# Side-chain changes in a minibinder against CbiG

The target was the cobalamin (vitamin B12) biosynthesis protein CbiG from Acetobacter.

Target sequence: MEAMPVMITVAGLGWNHSATPEQAMRVLRIAMQTYSIQKISRLAVPDFKKAEWLAELAHAFQAELVAVPKPVLIQMQPLCLTHSDIVAEATRGASSIAEACALAVAGHGRVLYGARQVQGGVTCALAKGEGL

Starting binder: GYTFEEAFEIMAAILYKKKYKKLQKLVAKYPNLSQDELDAAEVDLDDLAKEYAYDKMYEGPDGEKYAKRAIELIENKDENYEVLLD

Predicted complex (target, then binder):
């Protein structure tokens, strides 16, 4: 009888200047419902963005807020599901910051539940992994 | 006067706004986007513009130069100060 690795679910976010906490709550709830997720362990965000509502959002879902450095986000690009033509024209990096953040923080065994979803000015993606 | 921390923030905001406007022009090339696709693009391009501004100010070699330029611009043109902070 062996201990199995504990898997966690990580939510990753992207947002723009018009994002509201209501949009963030809504997209998180929609994503969790879509994939039948009952618990988010961590809320992953890029370390180059700030929003005053992030701490409150993480608290509402009882999740740890984790900032992801840009080099790690770039490393996640091959694992992302979203390949936006607009973003590809603008950059050579990850097409979705939300997906890359979720993957980065999911750790060993990381895999996306699906492509990011959007509500207004907020994108959200869910990933699972061992959290390392 | 302004601290370098305040000047860095001001210049980062200017760089972000200019970059975002430049990137938004790309959306016009894709006129058939659904509302969800348009909303997601507006998030993705905002994220990229913020990344660009952060890199220029905090990871690149020229952040201090940009911060000094922002201070000079504001102090020499008081009526334009609020535009730089928007």
């Amino acid at each position: 009888m062996e201990a199995m690795p504990v898997m966690i679910t990580v939510a990753g976010l992207g947002w723009n200047h018009s994002a509201t906490p209501e949009q963030a709550m809504r997209v998180l709830r929609i994503a969790m419902q879509t994939y039948s997720i009952q618990k988010i362990s961590r809320l992953a965000v890029p370390d180059f963005k700030k929003a005053e509502w992030l701490a409150e959002l993480a608290h509402a879902f009882q999740a740890e807020l984790v900032a992801v450095p840009k080099p790690v986000l770039i490393q996640m690009q091959p694992l992302c599901l979203t390949h936006s033509d607009i973003v590809a024209e603008a950059t050579r990096g990850a097409s979705s910051i939300a997906e890359a953040c979720a993957l980065a923080v999911a750790g060993h065994g990381r895999v996306l539940y699906g492509a990011r979803q959007v509500q207004g000015g907020v994108t959200c993606a869910l990933a699972k992994g061992e959290g390392l | 006067g302004y601290t370098f921390e305040e000047a860095f923030e001001i210049m980062a905001a200017i760089l972000y706004k200019k970059k975002y406007k430049k990137l938004q022009k790309l959306v016009a090339k894709y006129p058939n986007l659904s509302q969800d696709e348009l909303d997601a693009a507006e998030v993705d391009l905002d994220d990229l513009a913020k990344e660009y501004a952060y890199d220029k100010m905090y990871e690149g070699p020229d952040g201090e130069k940009y911060a000094k330029r922002a201070i000079e611009l504001i102090e020499n043109k008081d009526e334009n100060y609020e535009v730089l902070l928007d």

Every structure and every effect on binding described here was predicted by computer rather than measured.

## Trial 1: p.Val43Ile and p.Asp47Leu

Both changes fell in helix 2 of the starting binder, the first template. Val43 nestled among target Gly14, Trp15, Asn16, Gly121, Val122 and Thr123, while Asp47 formed a salt bridge with target Lys49 and touched Ile97. The variant's predicted affinity sank below the template's.

Ile43 kept the same neighbors, and Leu47 met target Gly14, Phe48, Lys49 and Ile97 but could not form the salt bridge. Added bulk or lost charge may have been responsible.

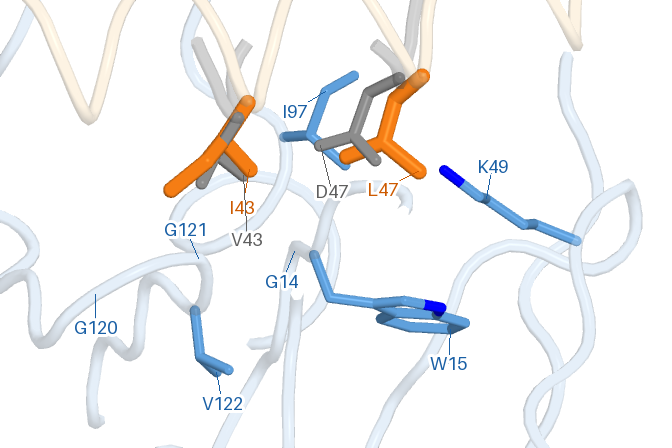
Close-up of p.Val43Ile and p.Asp47Leu near target Gly14, Trp15, Lys49 and Ile97, with old side chains gray, new ones orange and target residues blue. Dashes in these pictures mark polar contacts in a single prediction; the text goes by what most predictions agree on, which may be fewer bonds.

## Trial 2: p.Asp39Asn and p.Asp46Ile

In binder helix 2, Asp39 rested against target Val118 and Gly120. Asp46 touched target Asn16, hydrogen-bonded to His17, including its backbone, and paired with Lys49. With both changes in, predicted affinity fell steeply.

No reliable binding arrangement emerged. Isoleucine cannot reproduce the polar network of Asp46, making it the likelier cause, though neither change was tested alone.

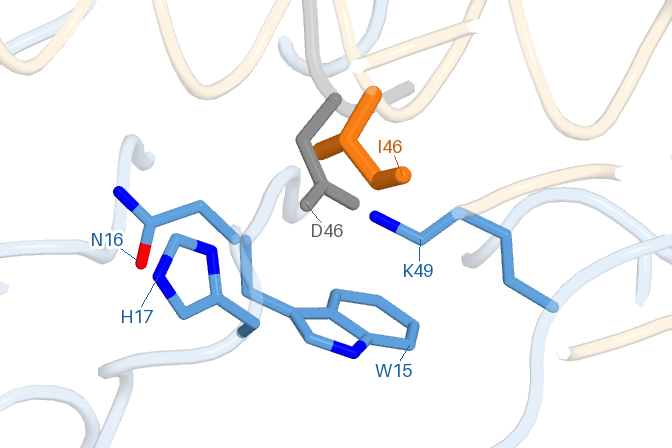
The p.Asp46Ile site with target Asn16, His17 and Lys49.

## Trial 3: p.Ala40Val and p.Ala41Leu

On binder helix 2, Ala40 touched target Val118 and Ala41 only grazed Ile86. Together, the changes appeared neutral for predicted binding, and the template stayed.

Val40 still met Val118, and Leu41 made fuller contact with Ile86. Binder Leu23, Lys29 and Tyr30 each lost a contact, perhaps offsetting the extra hydrophobic packing.

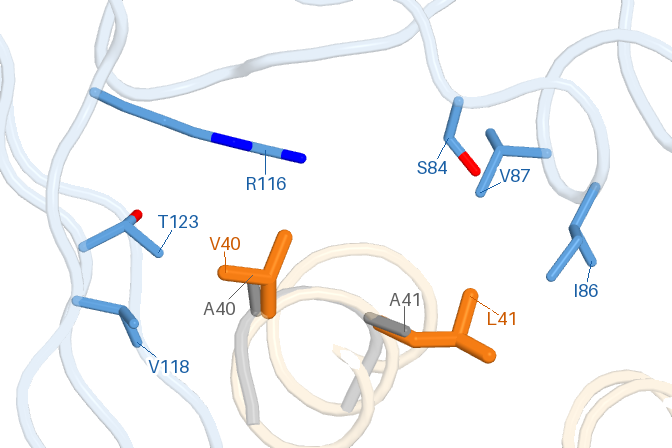
The changes p.Ala40Val and p.Ala41Leu near target Ile86 and Val118.

## Trial 4: p.Gln24Lys and p.Tyr30Arg

Gln24, in binder helix 1, had no lasting target contact. Tyr30, in the following loop, lay against target Asp85 and Ile86 and hydrogen-bonded to Glu89. When both were replaced, modelled binding stayed put, as did the template.

Lys24 remained unengaged and Arg30 kept only Ile86, suggesting that the tyrosine's ring and hydrogen bond were dispensable.

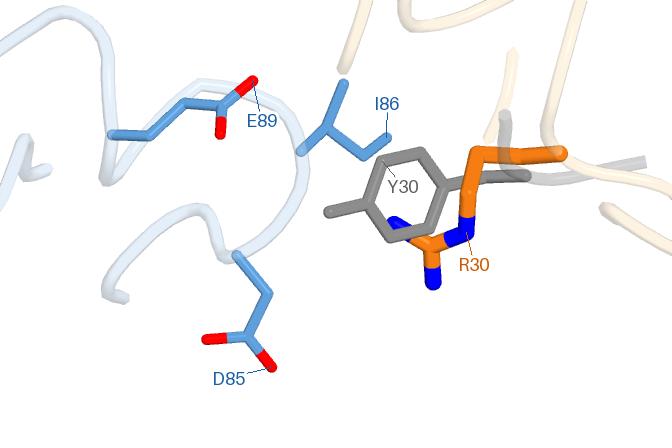
The p.Tyr30Arg site with target Asp85, Ile86 and Glu89.

## Trial 5: p.Val43Lys and p.Asp55Glu

Binder Val43 occupied the pocket by target Gly14 and Gly121, and Asp55, farther along helix 2, formed a salt bridge with target Lys70. The variant's computed affinity decreased sharply relative to the template.

The complex could not be modelled with confidence. Glutamate preserves the charge at 55, so I suspect the long, charged lysine in the valine's pocket, although the pairing leaves that unproven.

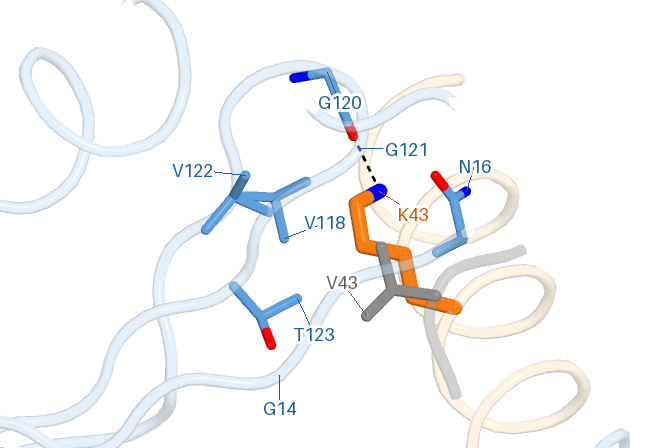
The p.Val43Lys site among target Gly14, Asn16, Gly121 and Thr123.

## Trial 6: p.Lys29Phe

Lys29, at the end of binder helix 1, formed a salt bridge with target Glu89. The variant's predicted affinity dropped far below the template's.

No trustworthy placement of the binder was found. An aromatic ring may be poorly suited to this spot beside a carboxylate, but one missing salt bridge does not readily explain so large an effect.

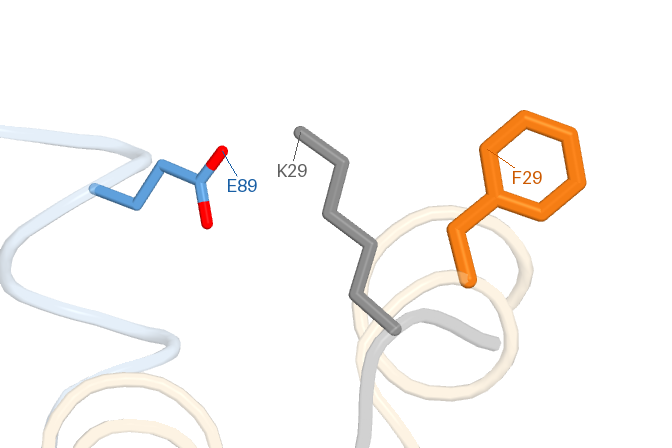
The p.Lys29Phe variant laid onto the template's pose, beside target Glu89.

## Trial 7: p.Tyr54Phe

Tyr54, in binder helix 2, leaned on target Phe48. With phenylalanine in its place, predicted affinity held, and the template was retained.

Phe54 made the same contact, so the hydroxyl apparently contributed little.

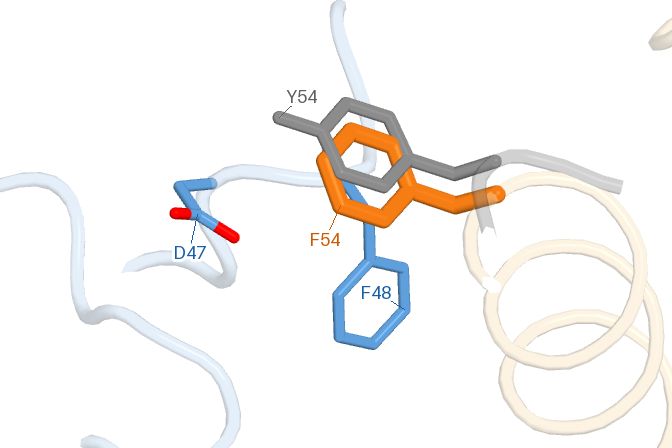
The p.Tyr54Phe site with target Asp47 and Phe48.

## Trial 8: p.Lys50Gln

Lys50, a helical turn earlier in the binder, lay along target Phe48 and Lys49. On its own, the change appeared neutral for computed binding and was not kept.

Gln50 touched both residues too, which suggests that this position offered contact surface and did not need a positive charge.

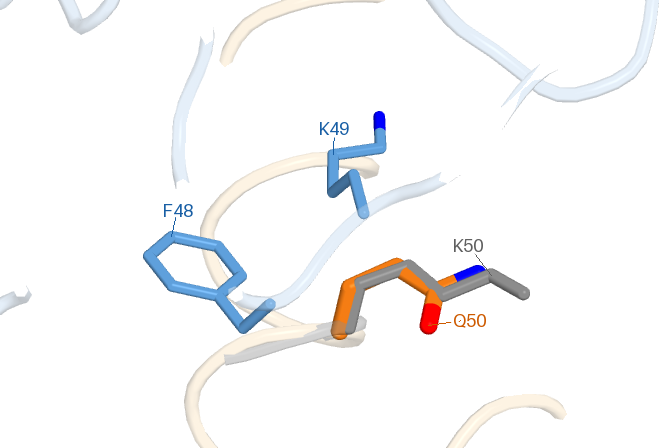
The p.Lys50Gln site with target Phe48 and Lys49.

## Trial 9: p.Val43Ile

Binder Val43, lodged between the target's Gly14–Asn16 and Gly121–Thr123 segments, was now changed alone. With isoleucine there, predicted binding went down.

Ile43 reached the same residues, but binder Asp36 and Ala40 lost target Val118, and Asp39 lost Gly120. One extra carbon probably propped this end of helix 2 off the surface. This change could also have accounted for the decline in trial 1.

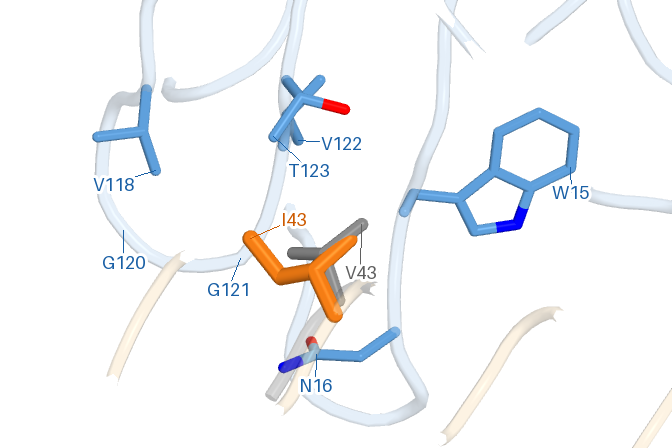
The p.Val43Ile site with target Trp15, Asn16, Val118 and Gly121.

## Trial 10: p.Leu26Pro and p.Lys29Arg

In binder helix 1, Leu26 touched target Glu89 and Ala90, and Lys29 paired with Glu89. The variant's predicted affinity roughly matched that of the template, which stayed.

Both new residues only brushed Glu89, while helix 2 traded some contacts for others. Since the salt bridge vanished here without evident cost, the result in trial 6 more likely reflected the phenylalanine itself.

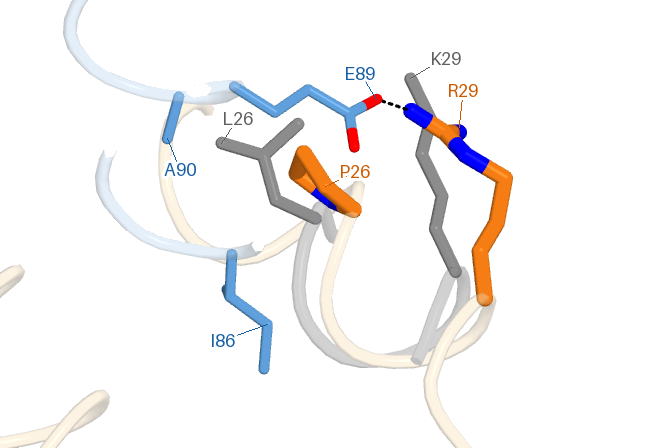
The changes p.Leu26Pro and p.Lys29Arg near target Ile86, Glu89 and Ala90.

## Trial 11: p.Val43Ser

Binder Val43 bridged the target segments around Trp15 and Val122 with its branched, nonpolar side chain. The serine variant's expected affinity fell below the template's.

Ser43 hydrogen-bonded to the backbone of target Gly14 and Trp15 but no longer reached Gly121, Val122 or Thr123. The new bonds apparently could not make up for an underfilled pocket. With isoleucine also disfavored, the site seemed closely sized for valine.

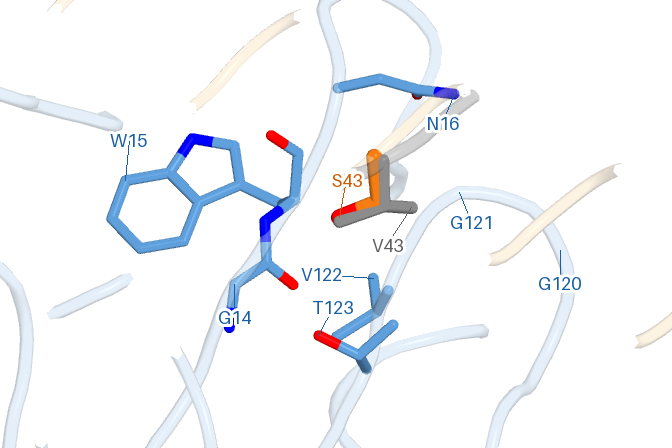
The p.Val43Ser site with target Gly14, Trp15, Gly121 and Thr123.

## Trial 12: p.Tyr30Lys

The binder's loop residue Tyr30 contacted target Asp85, Ile86 and Glu89. With lysine put in, predicted affinity rose, and this variant became the template.

Lys30 touched only Ile86, but helix 1 rearranged its contacts. Binder Lys22 reached target Ala90 and the backbone of Glu89, and Leu23 moved from Ala90 to Ile86, while Tyr20 lost His17 and Lys29 lost its salt bridge. The helix may have seated better. Charge alone is an unlikely explanation, because arginine, alongside p.Gln24Lys, had brought no gain.

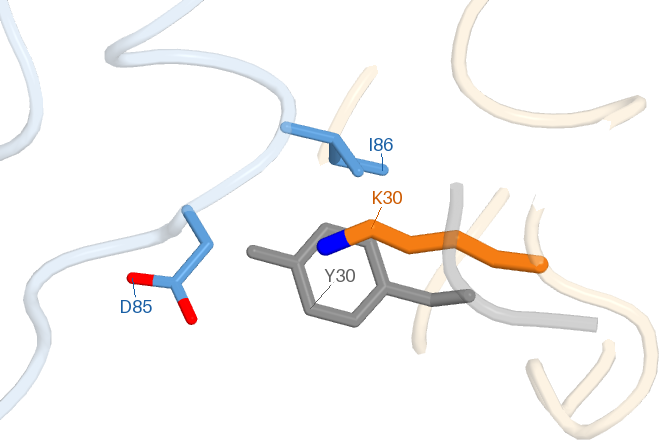
The p.Tyr30Lys site with target Asp85 and Ile86, the old binder laid onto the new pose.

## Trial 13: p.Ala40Lys and p.Lys50Tyr

In helix 2 of the new template, Ala40 touched target Val118, and Lys50 lay along Phe48 and Lys49. Together, the changes appeared to favor predicted binding, and both joined p.Tyr30Lys in the template.

Lys40 contacted target Val118 and Arg116, despite the latter's like charge, and Tyr50 kept the old lysine's partners. Binder Lys30 gained a salt bridge to target Glu89, Val27 reached Ile86, and Asp44 hydrogen-bonded to the Ser84 backbone, though some other contacts were lost. A ring beside Phe48 and a longer chain over Val118 could each have improved packing; neither can be credited separately.

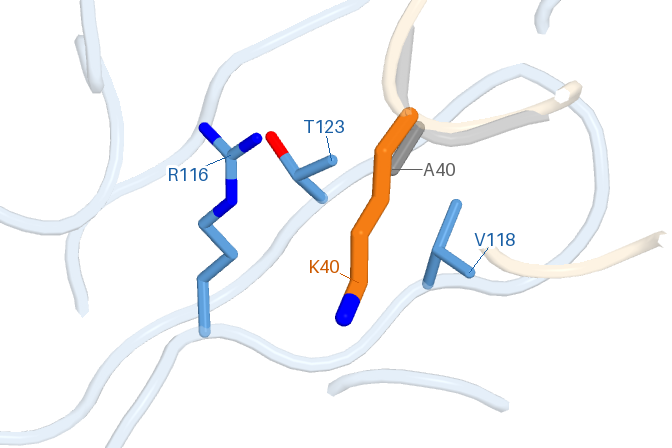
The p.Ala40Lys site with target Arg116, Val118 and Thr123.

## Trial 14: p.Asp47Asn and p.Tyr52Phe

In binder helix 2, Asp47 paired with target Lys49 and touched Ile97, whereas Tyr52 had no persistent target contact. With both changes made, modelled binding stayed level, and neither was carried forward.

Asn47 kept Ile97 and exchanged the salt bridge for a hydrogen bond to target Ser95, plausibly an even trade. Phe52 remained unengaged.

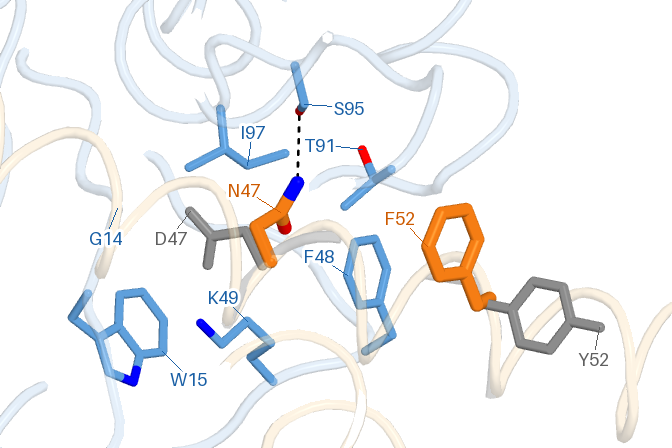
The changes p.Asp47Asn and p.Tyr52Phe, with target Lys49, Ser95 and Ile97.

## Trial 15: p.Asn32Asp

Asn32, in the loop between binder helices 1 and 2, made no stable contact with the target. The variant's computed affinity was comparable to the template's, so the template stood.

Asp32 found no partner either, and its charge was presumably too distant to matter.

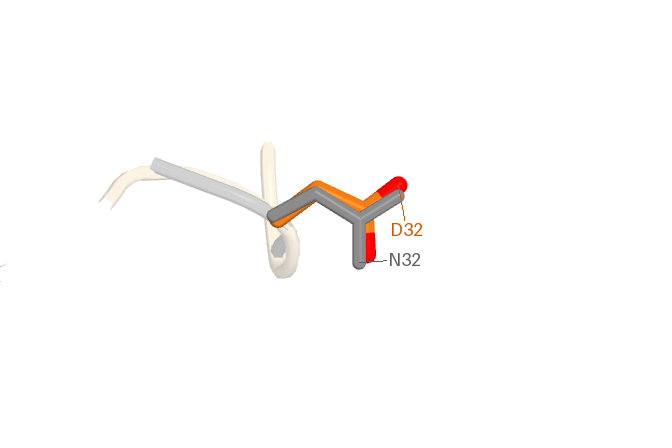
The p.Asn32Asp site, with no target residue near enough to draw.

## Trial 16: p.Asp47Asn

Binder Asp47, the partner of target Lys49 and Ile97, was next changed by itself. Predicted affinity stayed level with the template's, and the aspartate was retained.

Asn47 again hydrogen-bonded to target Ser95 and touched Ile97, and it also met Phe48. A small polar group seemed sufficient here, charged or not.

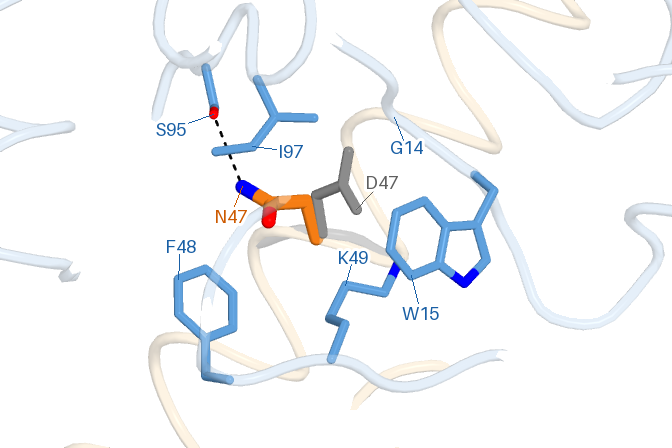
The p.Asp47Asn site with target Phe48, Lys49, Ser95 and Ile97.

## Trial 17: p.Lys17Glu

Lys17, in binder helix 1, had no regular partner on the target. With glutamate there, predicted affinity held, and the template was unchanged.

Glu17 also stayed out of contact, which probably explains why reversing the charge mattered so little.

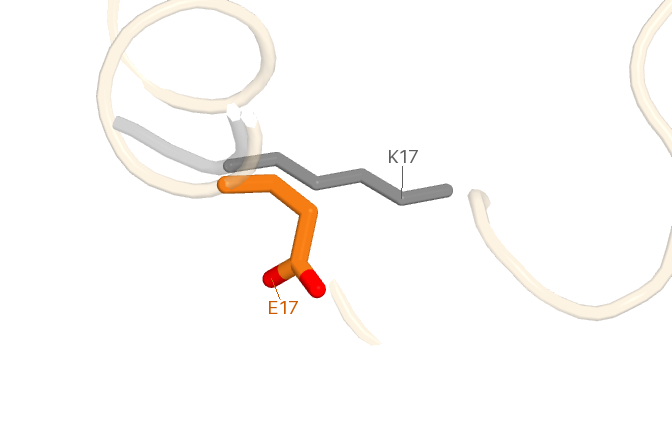
The p.Lys17Glu site, with no target residue close enough to show.

## Trial 18: p.Lys19Asp

Lys19, in binder helix 1, rested against target Thr91. Taken alone, the change appeared neutral for predicted binding and was not adopted.

Asp19 still touched Thr91, although binder Lys22 lost its contact with Ala90. The neutral threonine presumably had little preference for either charge.

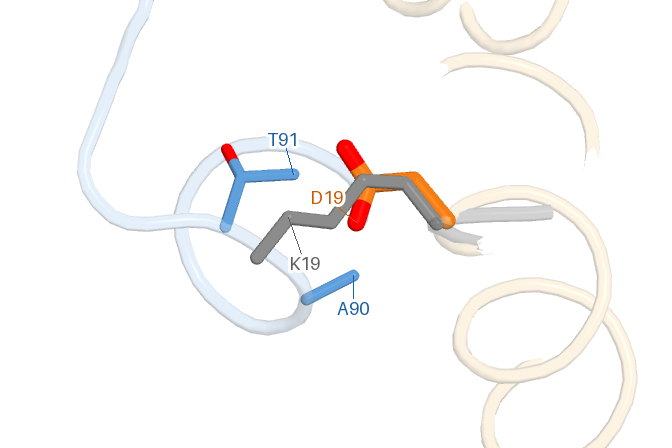
The p.Lys19Asp site with target Ala90 and Thr91.

## What the predictions favor

The best design came from trial 13 and carried p.Tyr30Lys, p.Ala40Lys and p.Lys50Tyr. Its interface was modelled with confidence, and its predicted binding was far better than the starting binder's.

Final binder: GYTFEEAFEIMAAILYKKKYKKLQKLVAKKPNLSQDELDKAEVDLDDLAYEYAYDKMYEGPDGEKYAKRAIELIENKDENYEVLLD

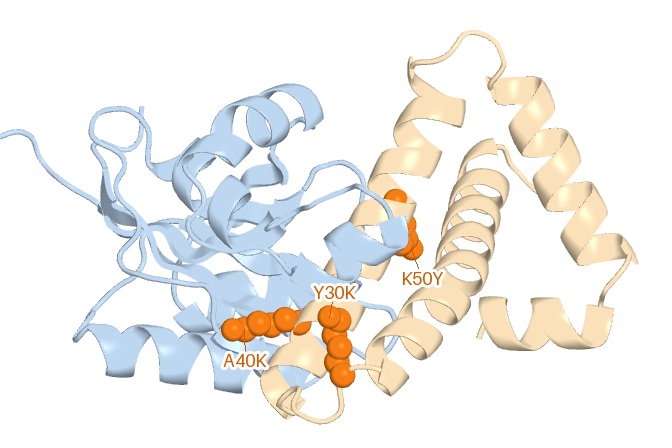
The whole final complex, with the target pale blue, the binder pale orange and side chains that differ from the start as orange spheres.

Binder helix 2 carried most of the interface. The predictions favored valine at 43, filling the pocket between target Gly14–Asn16 and Gly121–Thr123. Around it, binder Asp44 paired with target Arg116, Asp46 with His17 and Lys49, and Asp55 with Lys70. These acids seem worth keeping, though none was changed alone, whereas position 47 accepted aspartate or asparagine. Target Phe48 was flanked by binder Phe8, Tyr50 and Tyr54, with phenylalanine serving equally at 54. Tyrosine at 50 was favored in combination with lysine at 40.

On the other side, the target helix bearing Ile86 was met by the binder's hydrophobic Leu23, Leu26 and Val27. Lysine was preferred at 30, where it touched Ile86 and, in the final model, paired with Glu89.

The predictions argued against a larger or a small polar residue at binder position 43, against phenylalanine at 29 and, less certainly, against lysine at 43 or isoleucine at 46. Changing the charge at peripheral positions 17, 19 and 32 offered no predicted gain.